# Mutating an antibody against a winged helix-turn-helix regulator

The target is a winged helix-turn-helix transcriptional regulator from an Anaerolineae bacterium.

Target sequence: MEDLSHSDAERQADIFSVLSNPKRILILRALAEGELSVGDVAQMVDISMQNASHHLRLMKDKGILIRHRKGQSIFYQIAAPEIVAGILEMDPDPAELKDE

Starting antibody Fv, numbered sequentially along each chain: VH: EVQLQESGPSLVKPSQTLSLTCSVTGDSVGYGAWSWIRKFPGNKLEYMGYIRRAGIINYHPSLKSRISITRDTSKNQYYLQLNSVTTEDTATYYCARQNKGYWGQGTSVTVSS VL: DIVLTQSPATLSVTPGDSVSLSCRASQSVNKALHWYQQKSHESPRLLIKYASILQSGIPSRFSGSGSGTDFTLSINSVETEDFGMYFCQQFFDSVITFGGGTKLEIK

Computed backbone of the complex, before any changes:
């Protein structure tokens, strides 16, 4: 309790800033079942390729996701599942329900 | 409570198409990833593939030329079709909703003349 | 393909023992690894997600650890209901694979 570091607080704030956006929550839920390409994420969350790419890059830069290239495609997956465990345990996301 | 149940033939001749149905109650096949997994004699498991929302498909590369996974949300069912089977396709086939830990009981399929 | 090698192939123990099962990947899978239990004549049961997250409804005597290439499933104080096969599964890339399994059997 006495050994809280300022850098730990900044890290936690970064994580919360990622989680404070509903589209990024939906992206996390989609990735809970394995890696997806940027195009797959765009389809799953019903957003443009540009918007999906923006969110994915932001989440990667904050350490929530990692990415790797497979052929001509870039895939993303969850890097630190313990940090977002509560989101990963939630039922199917509202976007899947609303898009119907 | 979520239940998955496989159905289909227990015997298929070589070169024919294996067709299996997974009937689901308690959850919708229109949401999430719905998988087919098989277990060979000798306890080896193979992930065959899944279907997700928006028709997103993931097939094991060794099966890509002969596998098809489809679904019918009105019947709350999803399907496996495996073309040109050989005796090496003899296995117990499971349908599964893996991230929630739901599996069917499995159906034994033998490929033999 | 990412190969998962499980060891030992068979582990014989007495109820009450604590055990660890190993899963090694041929290349890094980060934390994209699940653990399953399969008892005779039953379907697989999901135990651990993402290497360390205990699935809802699974007893707390089960735990998982590891990242990258080396993963461990631990059972603290094995109970008679725990005997059976244990499989690891990676989903780091689109070619999802299982390990060969470890049989946990009564001594």
């Amino acid at each position: 309790m006495e050994d809280l570091s300022h850098s730990d607080a900044e890290r936690q704030a970064d994580i919360f800033s990622v989680l404070s956006n509903p589209k990024r929550i939906l992206i996390l839920r989609a990735l809970a079942e394995g890696e997806l390409s940027v195009g797959d994420v765009a389809q799953m969350v019903d957003i443009s390729m540009q918007n999906a790419s923006h969110h994915l890059r932001l989440m990667k830069d904050k350490g929530i996701l990692i990415r790797h290239r497979k052929g001509q495609s870039i895939f993303y997956q969850i890097a630190a599942p313990e940090i977002v465990a509560g989101i990963l345990e939630m039922d199917p996301d509202p976007a899947e329900l609303k898009d119907e | 409570e979520v239940q998955l149940q496989e159905s289909g033939p227990s015997l298929v001749k070589p070169s024919q198409t294996l067709s299996l149905t997974c009937s689901v109650t308690g959850d919708s096949v229109g949401y999430g990833a719905w998988s087919w997994i098989r277990k060979f004699p000798g306890n080896k498991l193979e992930y065959m593939g899944y279907i997700r929302r928006a028709g997103i498909i993931n097939y094991h590369p060794s099966l890509k030329s002969r596998i098809s996974i489809t679904r019918d949300t009105s019947k709350n069912q999803y399907y496996l079709q495996l073309n040109s089977v050989t005796t090496e396709d003899t296995a117990t086939y499971y349908c599964a909703r893996q991230n929630k830990g739901y599996w069917g009981q499995g159906t034994s399929v033998t490929v033999s003349s | 393909d990412i190969v998962l090698t499980q060891s030992p192939a068979t582990l014989s123990v007495t109820p009450g023992d604590s055990v660890s099962l190993s899963c090694r990947a041929s290349q890094s899978v980060n934390k994209a690894l699940h653990w399953y239990q399969q008892k005779s004549h039953e379907s697989p049961r999901l135990l651990i997600k993402y290497a360390s997250i205990l699935q809802s409804g699974i007893p707390s005597r089960f735990s998982g650890s590891g990242s990258g290439t080396d993963f461990t499933l631990s059972i603290n104080s094995v109970e008679t209901e725990d005997f059976g096969m244990y499989f690891c599964q990676q989903f780091f890339d689109s070619v999802i694979t299982f390990g060969g399994g470890t049989k946990l059997e009564i001594k």

Every structure and every effect on binding described here is computed, and none is measured.

## 1. What does tryptophan do at VL 96?

VL I96W is predicted to boost binding. The original isoleucine, in CDR-L3, has no consistent contact with the target, whereas the larger tryptophan just reaches target E33 and G34. Elsewhere, VH R97 gains a salt bridge to target D91, and VH R52 stops resting against target M44.

The indole may fill spare room or adjust how the loops sit, although such light contact does not settle the reason. This design becomes the baseline, on which further mutations are made.

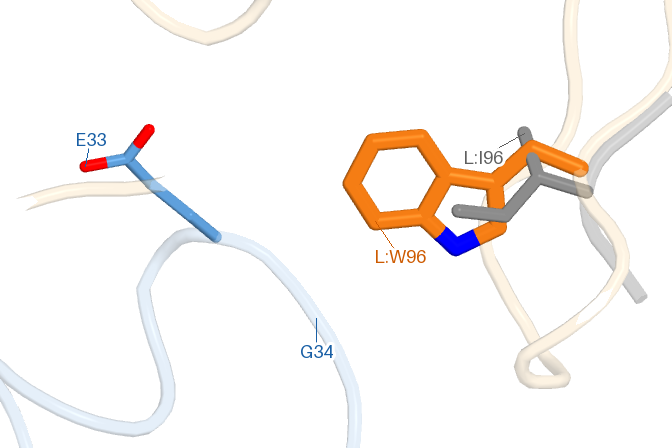
VL I96W beside target E33 and G34, with the old side chain in gray, the new one in orange and target residues in blue. Throughout, dashed lines are the polar contacts of just the one model drawn; the discussion ignores those that don't recur across predictions.

## 2. How does serine compare with alanine at VL 32?

VL A32S is predicted to be neutral. Either side chain at this CDR-L1 position only grazes target Q77, and the added hydroxyl finds no hydrogen bond partner on the target. VL Y50 loses its contact with target I78, at no evident net cost. The baseline keeps alanine.

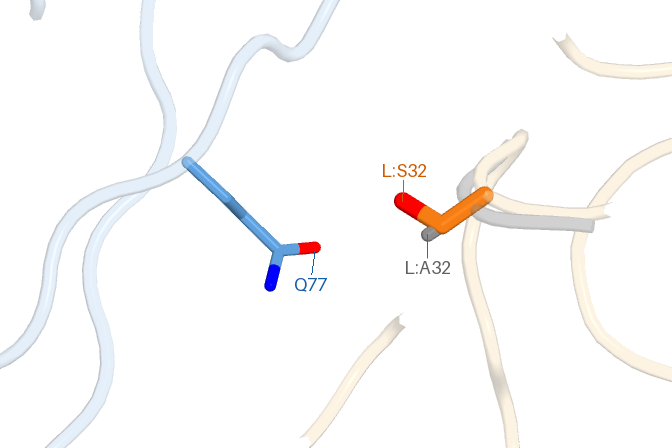
VL A32S next to target Q77.

## 3. What happens when VH 30 gains a methyl group?

With VH G30A, the modelled interface is essentially unchanged. Neither glycine nor alanine at this CDR-H1 position holds a contact with the target, so the methyl group seems to have nothing to add or disturb. Glycine stays.

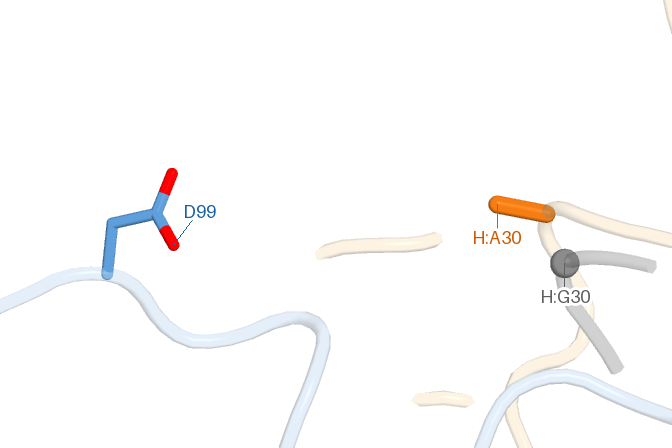
VH G30A shown with target D99.

## 4. How does histidine fare at VH 53?

VH R53H outperforms the baseline in silico. The arginine, in CDR-H2, lies against target M44 and hydrogen-bonds to its backbone. In this model, histidine retains only the packing. Meanwhile, VL K31 gains packing against target E82, and VL S94 loses a backbone hydrogen bond to target E35.

These contacts do not readily explain the gain. A compact, mostly uncharged ring may simply suit the methionine's surroundings better than a long, charged side chain. The mutation joins VL I96W in the baseline.

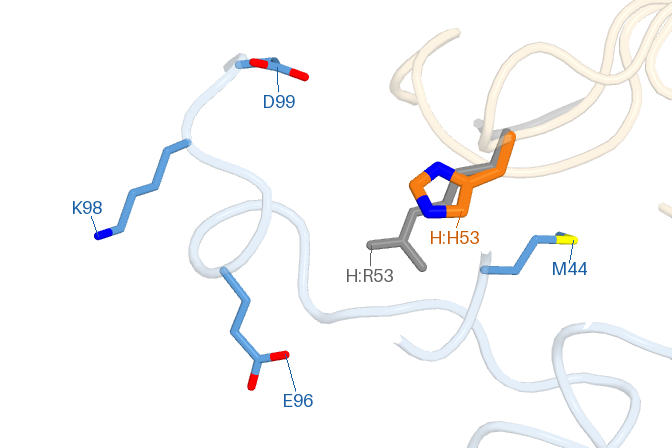
VH R53H with target M44, E96, K98 and D99.

## 5. What follows from a tyrosine at VH 99?

The modelled interface improves greatly with VH N99Y. Asparagine at this CDR-H3 position hydrogen-bonds to the backbone of target A32 and touches E33. Tyrosine gives up that bond, but lies against target A32, E33 and L88 and hydrogen-bonds to E89.

Other contacts shift too. VH R52 gains a hydrogen bond to the backbone of target E33 and returns to M44, while VL Y50 bonds to the backbone of target L31. VL Y50 and VL F91 lose their packing against target L88 and G34, respectively. A larger nonpolar surface plausibly suits the patch around target A32 and L88. VH N99Y is carried forward.

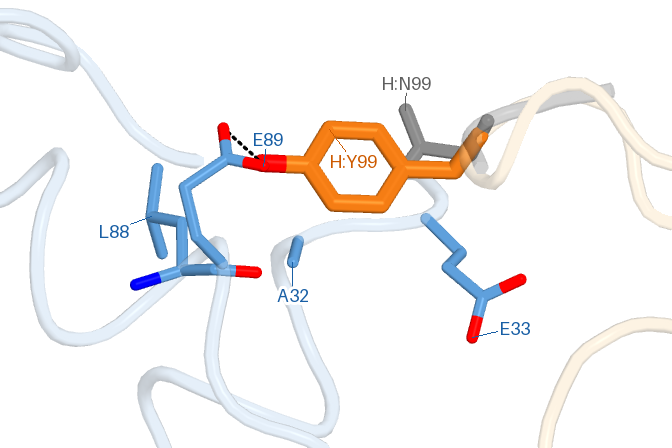
VH N99Y among target A32, E33, L88 and E89.

## 6. What does asparagine do at VL 50?

VL Y50N is predicted to diminish binding sharply. The CDR-L2 tyrosine hydrogen-bonds to the backbone of target L31 and A32 and presses against A32, I78 and P81. Asparagine keeps only the contact with P81. In addition, VH R52 loses its target E33 backbone bond and M44 packing, and VH Y99 parts from target L88.

Asparagine can form hydrogen bonds, but it is probably too short to place them where the tyrosine hydroxyl does. The baseline retains tyrosine.

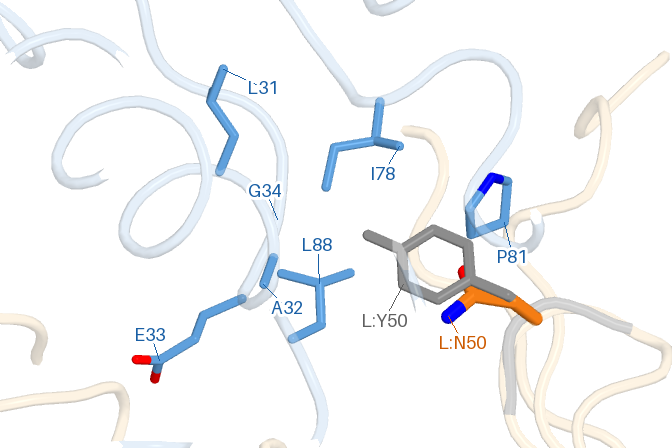
VL Y50N with target residues including L31, A32, I78 and P81.

## 7. How does isoleucine compare with tyrosine at VH 99?

VH Y99I performs about as well as the baseline in silico. Isoleucine still touches target E33, but lacks the tyrosine's contacts with A32 and L88 and its hydrogen bond to E89. VL Y50 picks up the packing against target L88.

This suggests that the earlier gain over asparagine does not require an aromatic ring or the E89 bond. Nonpolar bulk, which tyrosine and isoleucine share, may matter more. With no advantage to the swap, tyrosine stays.

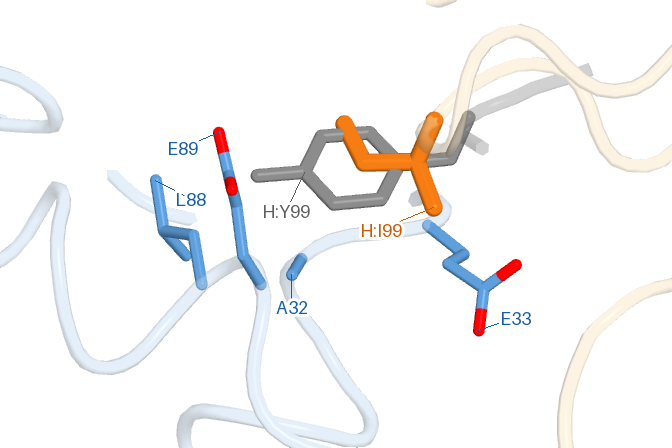
VH Y99I beside target A32, E33, L88 and E89.

## 8. What happens when arginine returns to VH 53?

The reversion VH H53R is predicted to be deleterious. In the current baseline, histidine both touches target M44 and hydrogen-bonds to its backbone, and arginine does the same. The differences lie elsewhere: VH A54 loses contact with target M44, and VL S94 loses a hydrogen bond to target E35.

Histidine is thus favored in two backgrounds, perhaps through its effect on the surrounding fit, and it remains in the baseline.

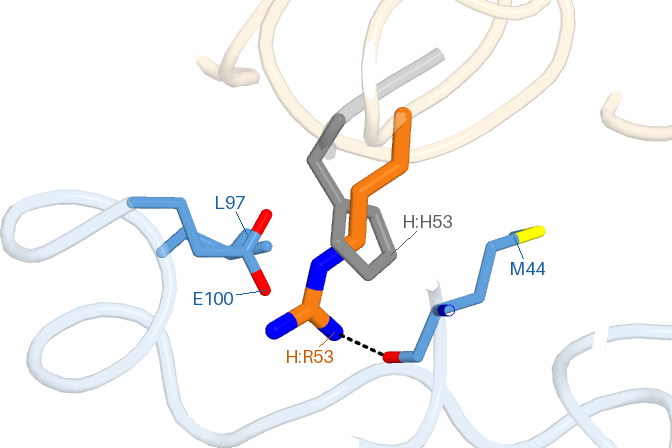
VH H53R with target M44, L97 and E100.

## 9. How does asparagine fare at VH 52?

VH R52N underperforms by a wide margin in silico. This CDR-H2 arginine hydrogen-bonds to the backbone of target A30, E33 and G34 while lying along E33, L36 and M44. Asparagine merely brushes L36. VH I56 also loses contact with target M44, and VL S94 a hydrogen bond to target E35.

Arginine can donate hydrogen bonds to several backbone carbonyls from the end of a long side chain, a role that a short amide apparently cannot fill. The mutation is dropped.

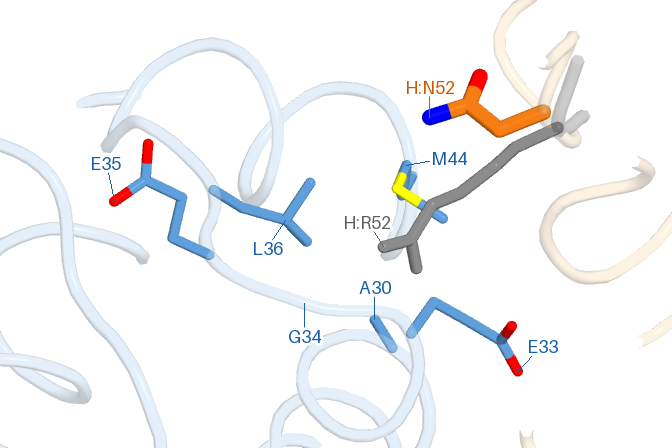
VH R52N with target A30, E33, G34, E35, L36 and M44.

## 10. What does lysine do at VH 99?

VH Y99K is predicted to be strongly deleterious. Tyrosine contacts target A32, E33, L88 and E89, but the lysine design cannot be placed reliably on the target, so its contacts are unknown.

A positive charge might look attractive beside two glutamates. One possible reading is that this site is too enclosed for a charged group that needs water, which fits the preference for tyrosine or isoleucine over asparagine. The baseline is unchanged.

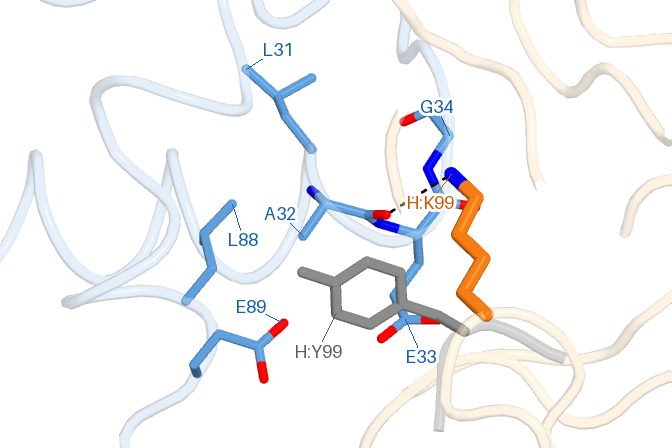
VH Y99K with target residues including A32, E33, L88 and E89.

## 11. What follows from an aspartate at VH 52?

Predicted binding falls steeply with VH R52D. No dependable arrangement of the complex emerges, so there are no new contacts to compare. Chemically, aspartate cannot donate the arginine's hydrogen bonds to the backbone of target A30, E33 and G34, and its charge may be repelled by E33 and E35. Arginine stays.

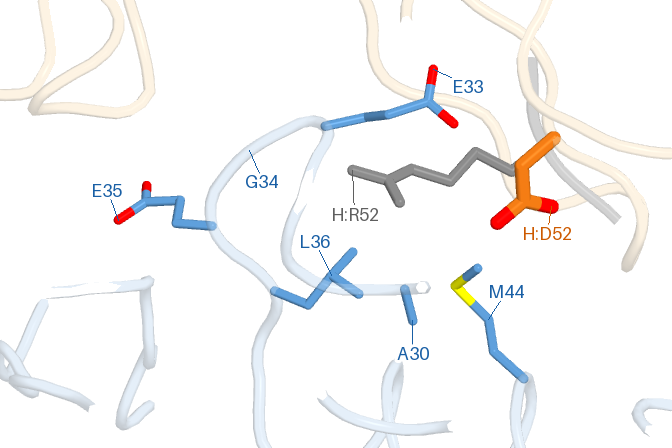
VH R52D laid onto the baseline's pose, with target A30, E33, G34, E35, L36 and M44.

## 12. How does proline fare at VL 50?

VL Y50P falls far below the baseline in silico, and its position on the target is uncertain. Proline has neither the hydroxyl that reaches the backbone of target L31 and A32 nor the broad ring that covers A32, I78 and P81. It may also distort CDR-L2. As with asparagine, the result points to a need for tyrosine's reach, and tyrosine is kept.

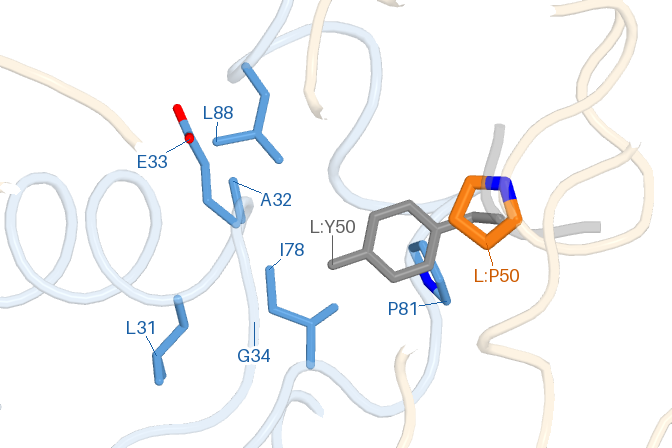
VL Y50P shown with target residues including L31, A32, I78 and P81.

## 13. What does asparagine do at VH 31?

The modelled interface deteriorates with VH Y31N. The CDR-H1 tyrosine rests against target P92 and P94, while asparagine makes no lasting contact. VH R52 also loses its packing against target E33 and M44, and trades its backbone hydrogen bond at E33 for one at E35.

Aromatic rings pair well with proline rings, so losing that pairing is a likely cause. The mutation is not kept.

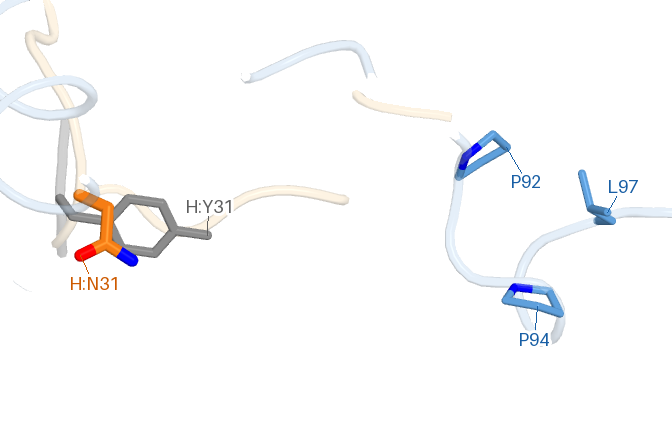
VH Y31N with target P92, P94 and L97.

## 14. How does leucine compare with tyrosine at VH 31?

VH Y31L is predicted to diminish binding. Leucine holds on to target P94 but loses P92. VH R52 again swaps its bond to the target E33 backbone for one to E35, and loses M44.

Hydrophobicity alone seems insufficient here, perhaps because a flat ring spans both prolines better than a branched chain does. Tyrosine remains.

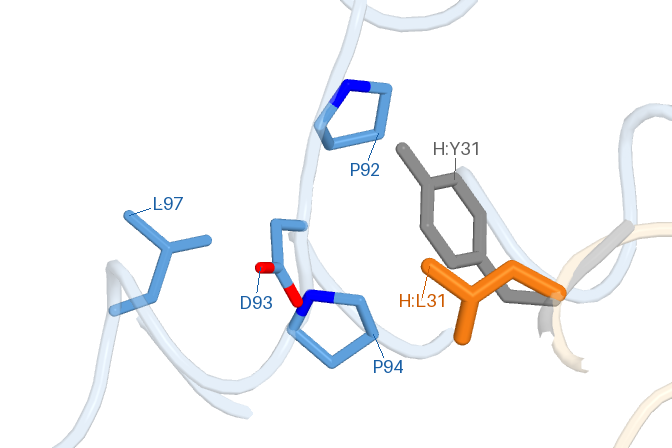
VH Y31L with target P92, D93, P94 and L97.

## 15. What happens with asparagine at VH 100?

With VH K100N, the modelled interface deteriorates severely. The CDR-H3 lysine hydrogen-bonds to the backbone of target E89, whereas asparagine has no stable contact. VH R52 shifts its backbone bond from target E33 to E35 and leaves M44, and VL S94 loses a hydrogen bond to target E35.

Both lysine's length and its positive charge near an acidic stretch may contribute, though this one mutation cannot separate them. The baseline keeps lysine.

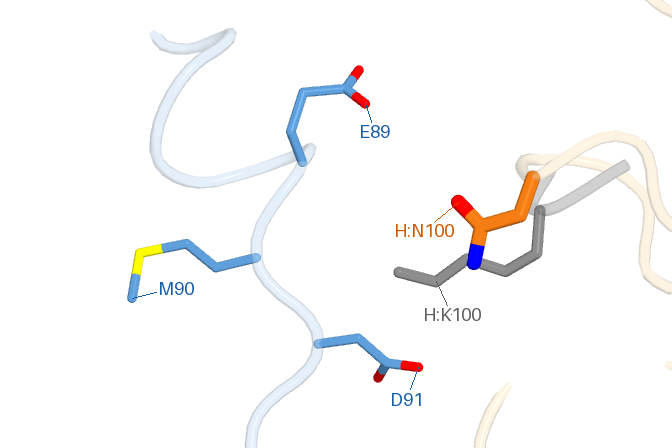
VH K100N with target E89, M90 and D91.

## What does this target want from a binder?

The best design combines VL I96W, VH R53H and VH N99Y. It far outperforms the starting antibody in silico, and its interface is predicted with confidence.

Final sequence: VH: EVQLQESGPSLVKPSQTLSLTCSVTGDSVGYGAWSWIRKFPGNKLEYMGYIRHAGIINYHPSLKSRISITRDTSKNQYYLQLNSVTTEDTATYYCARQYKGYWGQGTSVTVSS VL: DIVLTQSPATLSVTPGDSVSLSCRASQSVNKALHWYQQKSHESPRLLIKYASILQSGIPSRFSGSGSGTDFTLSINSVETEDFGMYFCQQFFDSVWTFGGGTKLEIK

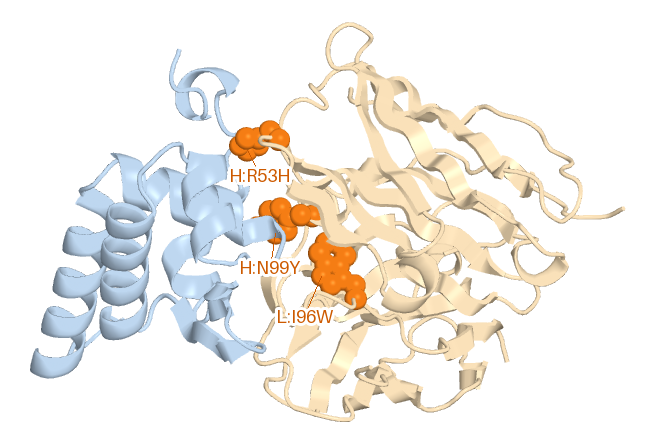
The whole final complex, with the target in pale blue, the binder in pale orange and the side chains that differ from the start as orange spheres.

The predictions favor long side chains that hydrogen-bond to the target's backbone: arginine at VH 52 and tyrosine at VL 50 for the stretch from A30 to G34, and lysine at VH 100 for E89. They also favor tyrosine at VH 31 against target P92 and P94, uncharged bulk such as tyrosine or isoleucine at VH 99, histidine over arginine at VH 53, and tryptophan over isoleucine at VL 96. VH R97, VL K31 and VL K49 form modelled salt bridges with target E33, E82 and E89, respectively, although no mutation tests them.

The small additions at VL 32 and VH 30 make no predicted difference. The changes to avoid are shortening the side chains that reach the target's backbone, removing the ring at VH 31, and placing lysine at VH 99 just because acidic residues are close by.